# Engineering a nanobody against a Microbulbifer DUF2383 domain-containing protein

Target, a DUF2383 domain-containing protein from Microbulbifer: MTLMRSDRQVALRDLHLAMQESADLYQCTAEFLQDSAASKICNTLANERLRLAEQLEQEIRAEGELPSEPDRDKEAIEELQQRLETLFTEDQVAGVMGHRLEAERGMQAFLHNEDLSVLEEESSSLLAECRGAVDGAINRLVEFLGEP

Starting nanobody, numbered sequentially along the chain: EVQLQASGGGLVQAGGSLRLSCAASGRTLIGRAAAWFRQAPGKEREFVTAISGFEGITSYTDSVKGRFTISRDNAKNTVYLEMNSLKPEDTAVYYCATSRGGGYRGLPPEDEYNYWGQGTQVTVSS

Every structure and binding outcome here came from prediction rather than measurement.

## CDR2 and its partner loop, CDR3

The first variant made the changes Glu55→Tyr + Tyr104→Phe in the starting nanobody, which served as the template. Glu55 lay against target Glu21 and Leu25 and formed a salt bridge with target Arg100, while Tyr104 had no stable contact. The changes were predicted to diminish binding sharply. No reliable bound arrangement emerged, possibly because tyrosine could not replace the lost charge pair.

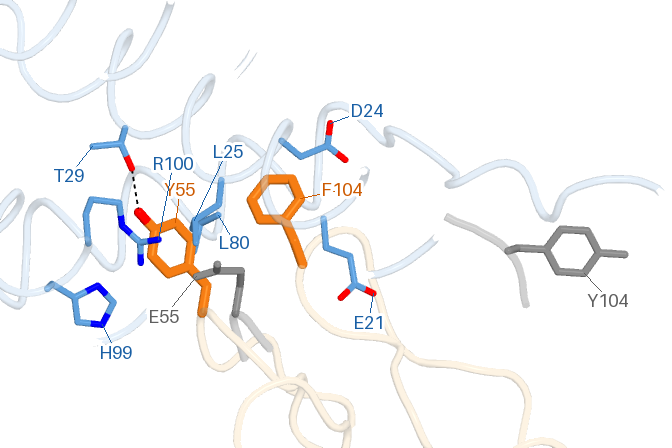
Glu55→Tyr + Tyr104→Phe, with old side chains in gray, new ones in orange and target residues, including Glu21, Leu25 and Arg100, in blue. Each close-up shows one of several predicted models, with close polar atoms joined by dashes; only those that persist from model to model count as bonds in the text.

Next came Ser52→Val + Arg100→Gly + Asn114→His. Ser52 hydrogen-bonded to target Glu21, the binder's Arg100 grazed target Asp14, and Asn114 had no regular partner. Predicted to boost binding, this variant became the template. The new residues made only faint contact or none, but binder Arg27 switched its salt bridge from target Asp115 to Asp14, and binder Thr28 engaged target Asn113 and Asp115. The benefit may therefore have been indirect.

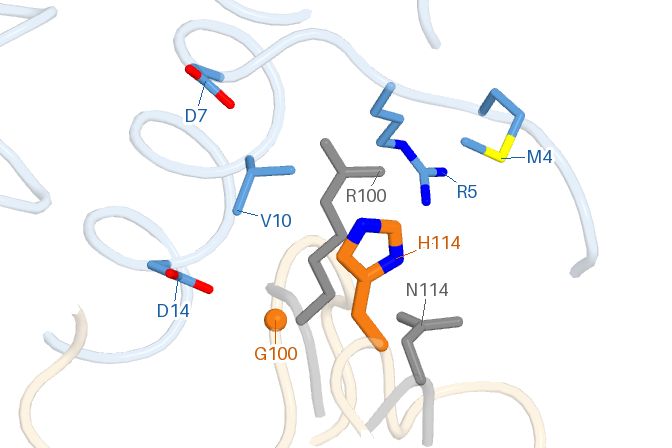
Arg100→Gly + Asn114→His, with target Met4, Arg5, Asp7, Val10 and Asp14.

Gly56→Arg + Gly100→Asn replaced two glycines: the first made a backbone hydrogen bond with target Arg83, and the second brushed target Val10 and Asp14. Predicted binding diminished. Neither new residue held a contact, suggesting that the backbone bond was lost without compensation.

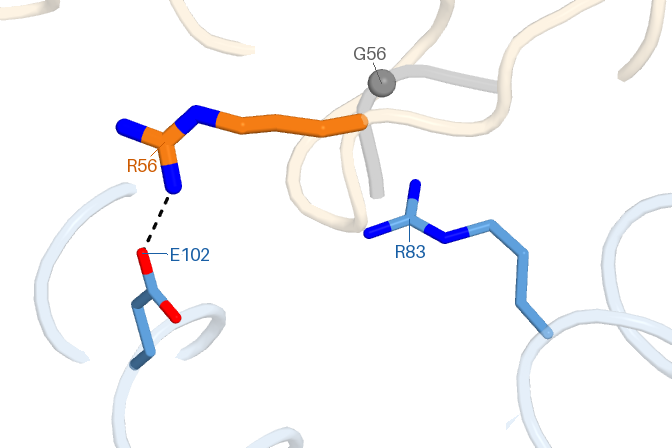
Gly56→Arg, with target Arg83 and Glu102.

Phe54→Val + Tyr104→His altered two aromatic residues. Phe54 covered target Ala18, Ala103, Gly106, Met107 and Phe110, while Tyr104 now rested on target Asp71. The pair was predicted to boost binding and was carried forward. The nanobody shifted, with Val54 retaining target Met107 and Phe110 and His104 skimming target Leu17. Binder Ile30 and Glu55 gained packing against target Phe110 and Glu21, respectively. A smaller hydrophobic residue may have let its neighbors settle closer.

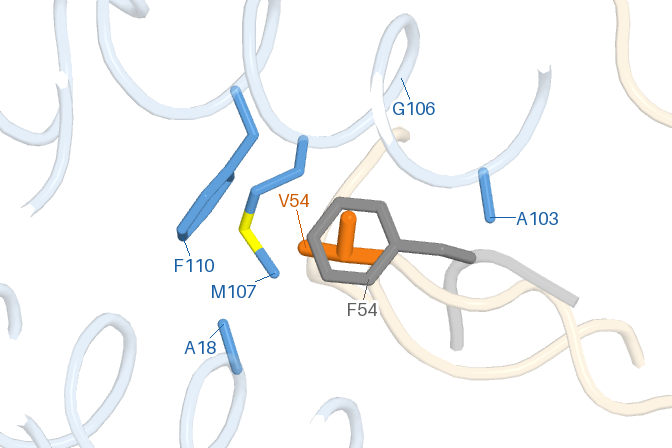
Phe54→Val, with target Ala18, Ala103, Gly106, Met107 and Phe110.

In Glu55→Asp + Gly101→Ser + Leu107→Ile, the original glutamate contacted target Glu21, Leu25 and Arg100. Gly101 lightly touched target Val10 and Asp14, as Leu107 did target Asp73. Binding was predicted to diminish greatly. Asp55 kept the salt bridge but no longer lay against target Glu21, Ser101 grazed target Asp14, and Ile107 lost contact. Charge alone seemed insufficient: the glutamate's reach, the glycine's flexibility or both may have mattered.

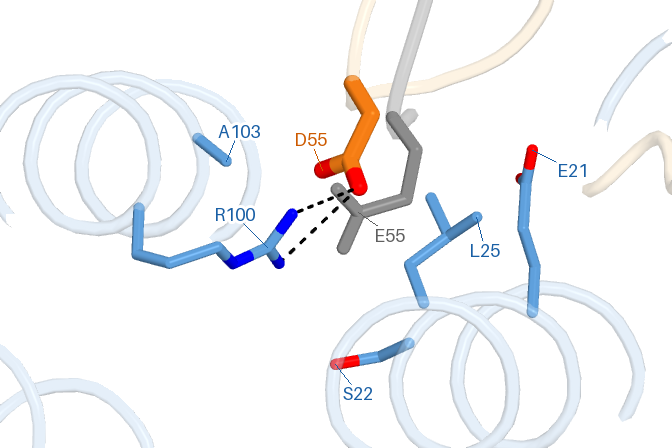
Glu55→Asp, with target Glu21, Leu25 and Arg100.

## CDR1 and the middle of CDR3

Arg27→Gly + Thr28→Ile + Arg105→Thr spanned two loops. Arg27 just reached target Asp115, Thr28 hydrogen-bonded to target Asn113, and Arg105 lay on target Leu17 while pairing with target Asp24. Together the changes were predicted to diminish binding. Gly27 had no stable partner, and Ile28 and Thr105 offered only packing, against target Asn113 and Glu21 respectively. The missing hydrogen bond and salt bridge were plausible causes.

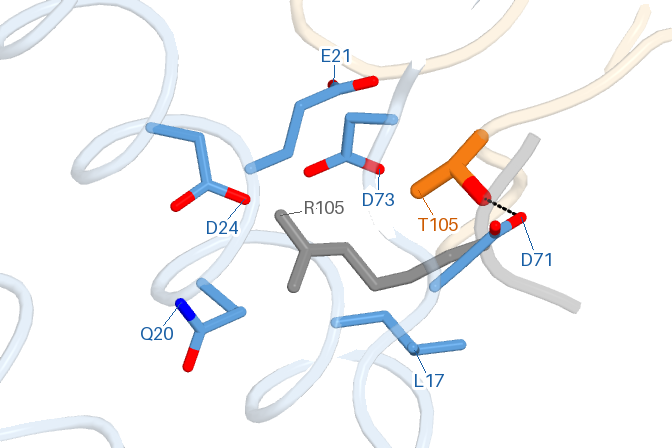
Arg105→Thr, with target Leu17, Glu21 and Asp24.

Ile30→Glu + His104→Tyr replaced an isoleucine resting on target Gly106 and Phe110 and a histidine skimming target Leu17. The changes boosted predicted binding and entered the template. Glu30 stayed against target Phe110, while Tyr104 only brushed target Leu17 and Ser68. Elsewhere, binder Arg27 gained a salt bridge with target Asp7, and binder Thr28 and Val54 gained backbone hydrogen bonds with target Asp115 and Glu21. These indirect gains offered a likelier explanation than the new side chains' own contacts.

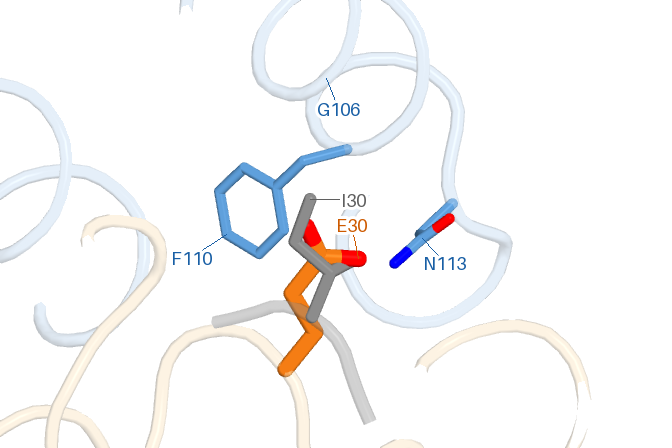
Ile30→Glu, with target Gly106, Phe110 and Asn113.

Arg32→Gln + Gly101→Thr + Gly103→Glu followed. Arg32 formed a salt bridge with target Asp14, and the glycines made backbone hydrogen bonds with target Arg5 and Asp14, respectively. The prediction was for greatly diminished binding. The nanobody could not be placed reliably, perhaps because removing a positive charge and adding a negative one near target Asp14 turned attraction into repulsion.

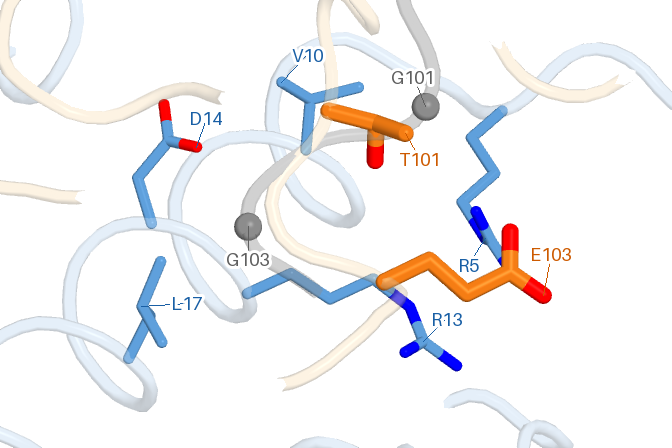
Gly103→Glu + Gly101→Thr laid onto the template's pose, with target Arg5, Arg13 and Asp14.

Gly102→Leu + Gly103→His changed adjacent glycines, one lightly touching target Val10, Arg13 and Asp14, the other bonded through its backbone to that aspartate. This variant was predicted to diminish binding severely. It yielded no dependable complex, suggesting that the loop could not hold such bulky side chains in its existing position.

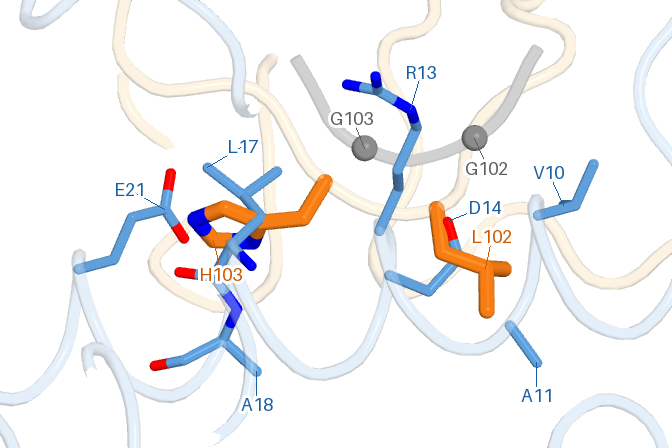
Gly102→Leu + Gly103→His laid onto the template's pose, with target Val10, Arg13, Asp14 and Leu17.

Thr28→Asn + Leu107→Ile exchanged a threonine hydrogen-bonded to target Asp115 and a leucine grazing target Asp71. Modelled binding diminished. Asn28 preserved the hydrogen bonds and added packing against target Asn113 and Asp115, while Ile107 brushed target Asp73. These local contacts did not explain the result, although binder Val54, Glu55 and Ile57 each lost an interaction with target Glu21.

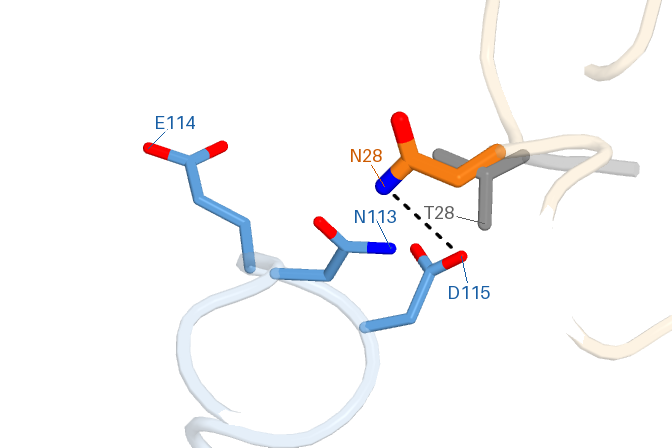
Thr28→Asn, with target Asn113, Glu114 and Asp115.

Thr28→Val + Gly103→Tyr replaced hydrogen-bond partners of target Asp115 and Asp14, respectively. The combination was predicted to diminish binding steeply. Val28 merely leaned on target Asn113. Tyr103 kept its backbone bond and spread across target Leu17, Ala18, Glu21 and Phe110, but the nanobody shifted and lost its salt bridges with target Asp7 and Asp14. The ring's new contacts apparently failed to repay those losses.

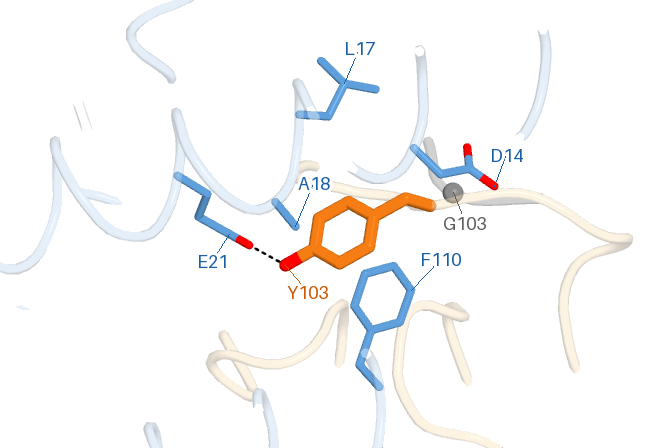
Gly103→Tyr, with the template laid onto the new pose beside target Asp14, Leu17, Ala18, Glu21 and Phe110.

## Along the CDR3 loop

In Gly102→Ile + Arg105→Pro, the glycine had skimmed target Val10, Arg13 and Asp14. The arginine had lain along target Leu17, Gln20 and Pro70, with a salt bridge to target Asp24 and a backbone hydrogen bond to target Ser68. Predicted binding was greatly diminished. The nanobody adopted a different pose, with Ile102 on target Ala18 and Met107 and Pro105 on target Asp24, Leu25 and Ile77. A stiffer, more hydrophobic loop probably no longer suited the original site.

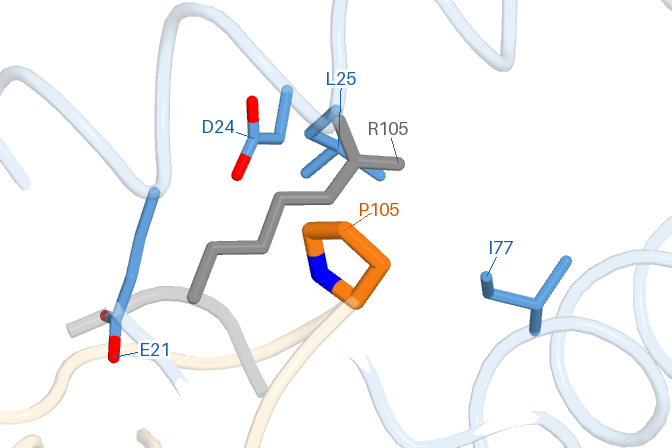
Arg105→Pro, with the template laid onto the new pose beside target Asp24, Leu25 and Ile77.

Gly102→Asn + Tyr115→Ile changed the same glycine and a binder tyrosine that just reached target Met4. These changes, too, were predicted to diminish binding sharply, and no convincing placement emerged. Such faint original contacts explained little, but glycine permits backbone angles that other residues resist, and the loop may have needed that freedom.

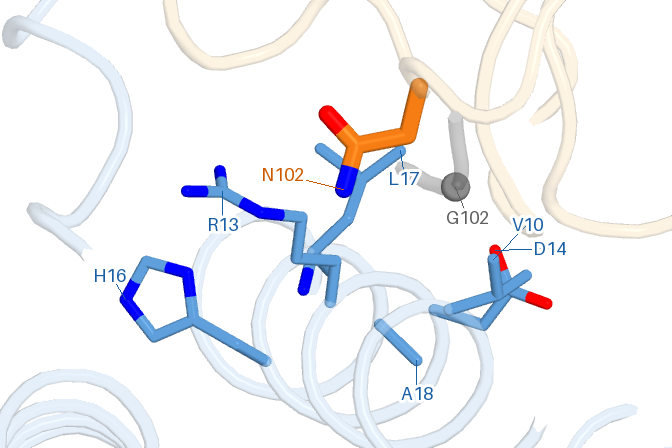
Gly102→Asn laid onto the template's pose, with target Val10, Arg13 and Asp14.

Gly101→Pro + Tyr115→Lys replaced that tyrosine and the glycine hydrogen-bonded to target Arg5. Computed binding diminished greatly. In a shifted complex, Pro101 met target Ala18 and Phe110, Lys115 had no lasting contact, and binder Thr28 lost its bonds to target Asp115. Proline may have redirected CDR3 and moved CDR1 with it.

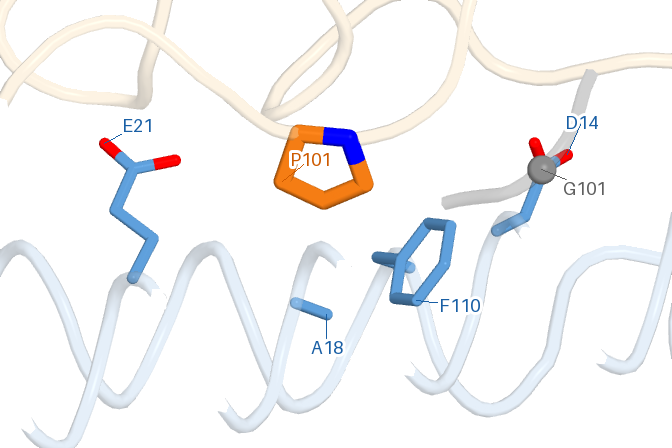
Gly101→Pro, with the template laid onto the new pose beside target Asp14, Ala18, Glu21 and Phe110.

## CDR2 and CDR3 around target Leu17 and Glu21

Val52→Gly + Tyr104→Gln involved light contacts: Val52 with target Leu17 and Glu21, and Tyr104 with target Leu17 and Ser68. Predicted binding was essentially unchanged, and the template was kept. Gly52 grazed target Glu21, and Gln104 target Asp71. As the nanobody shifted, binder Thr28 lost its bonds to target Asp115, but binder Arg27 moved from target Asp7 to that aspartate, and binder Arg32 gained packing. Gains and losses seemed to balance.

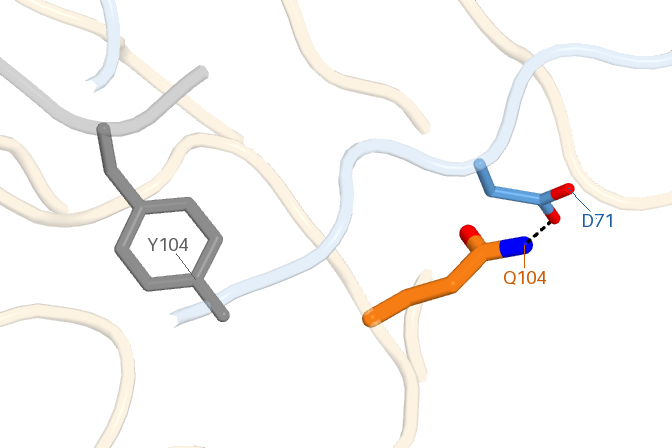
Tyr104→Gln, with the template laid onto the new pose beside target Asp71.

Ser59→Gly + Gly101→Tyr + Arg105→Tyr replaced a serine brushing target Asp73 and Glu75, along with the partners of target Arg5 and Asp24. The set was predicted to diminish binding severely. The nanobody sat differently, with Gly59 near target Glu79, Tyr101 on a patch including target Ala18, Met107 and Phe110, and Tyr105 on target Glu21, Leu25, Gln81 and Leu84. Extensive aromatic packing appeared to be a poor substitute for the original loop fit.

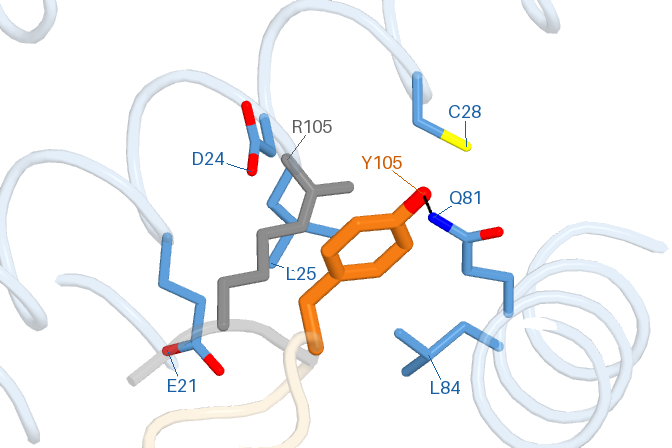
Arg105→Tyr, with the template laid onto the new pose beside target Glu21, Leu25, Gln81 and Leu84.

Gly53→Asp + Glu55→Asp altered a glycine lightly touching target Leu17 and Glu21 and the glutamate engaging target Glu21, Leu25, Arg83 and Arg100. Binding was expected to diminish greatly. In the shifted complex, Asp53 placed a negative charge near target Glu21, while Asp55 kept the backbone bond to target Arg83 and met target His99 but lost the salt bridge. Repulsion and shorter reach may both have contributed.

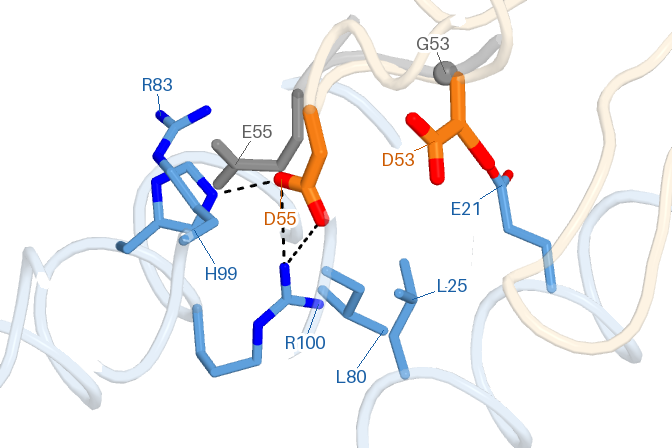
Gly53→Asp + Glu55→Asp, with the template laid onto the new pose beside target Glu21, Arg83, His99 and Arg100.

## The whole interface

The best design was the template established by Ile30→Glu + His104→Tyr. With position 104 restored, it differed from the start by Ile30→Glu + Ser52→Val + Phe54→Val + Arg100→Gly + Asn114→His. Together these changes were predicted to boost binding greatly, and the interface was modelled with confidence.

Final sequence: EVQLQASGGGLVQAGGSLRLSCAASGRTLEGRAAAWFRQAPGKEREFVTAIVGVEGITSYTDSVKGRFTISRDNAKNTVYLEMNSLKPEDTAVYYCATSGGGGYRGLPPEDEYHYWGQGTQVTVSS

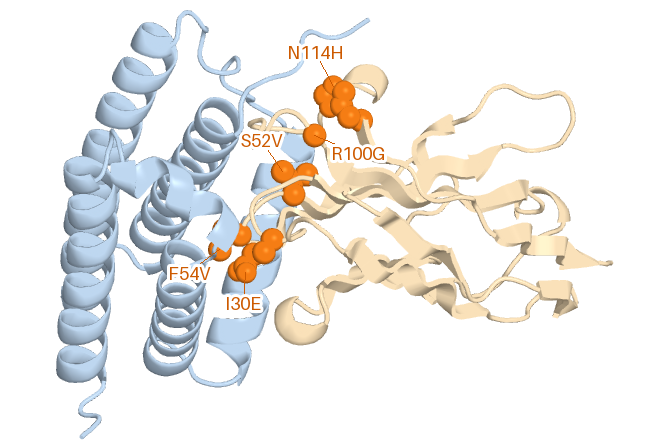
The final complex, with the target in pale blue, the binder in pale orange and side chains that differ from the start as orange spheres.

The predictions favored a binder that answered the target's acidic surface with positive charges: binder Arg27, Arg32, Lys65 and Arg105 paired with target Asp7, Asp14, Glu75 and Asp24, respectively. Because every variant combined changes, preferences at single positions remained inferences. In CDR1, Thr28 suited hydrogen bonding to target Asp115. In CDR2, the favored arrangement placed a compact hydrophobic Val54 on target Met107 and Phe110, a full-length Glu55 opposite target Arg100, Gly56 beside target Arg83, and Ile57 on target Ala76 and Leu80.

In CDR3, the predictions favored glycines at 101 to 103, allowing backbone bonds with target Arg5 and Asp14, whereas position 104 was more tolerant. They argued against replacing those glycines, shortening Glu55, removing Arg105 or adding an acid at binder position 53, even when the variant offered new contacts elsewhere.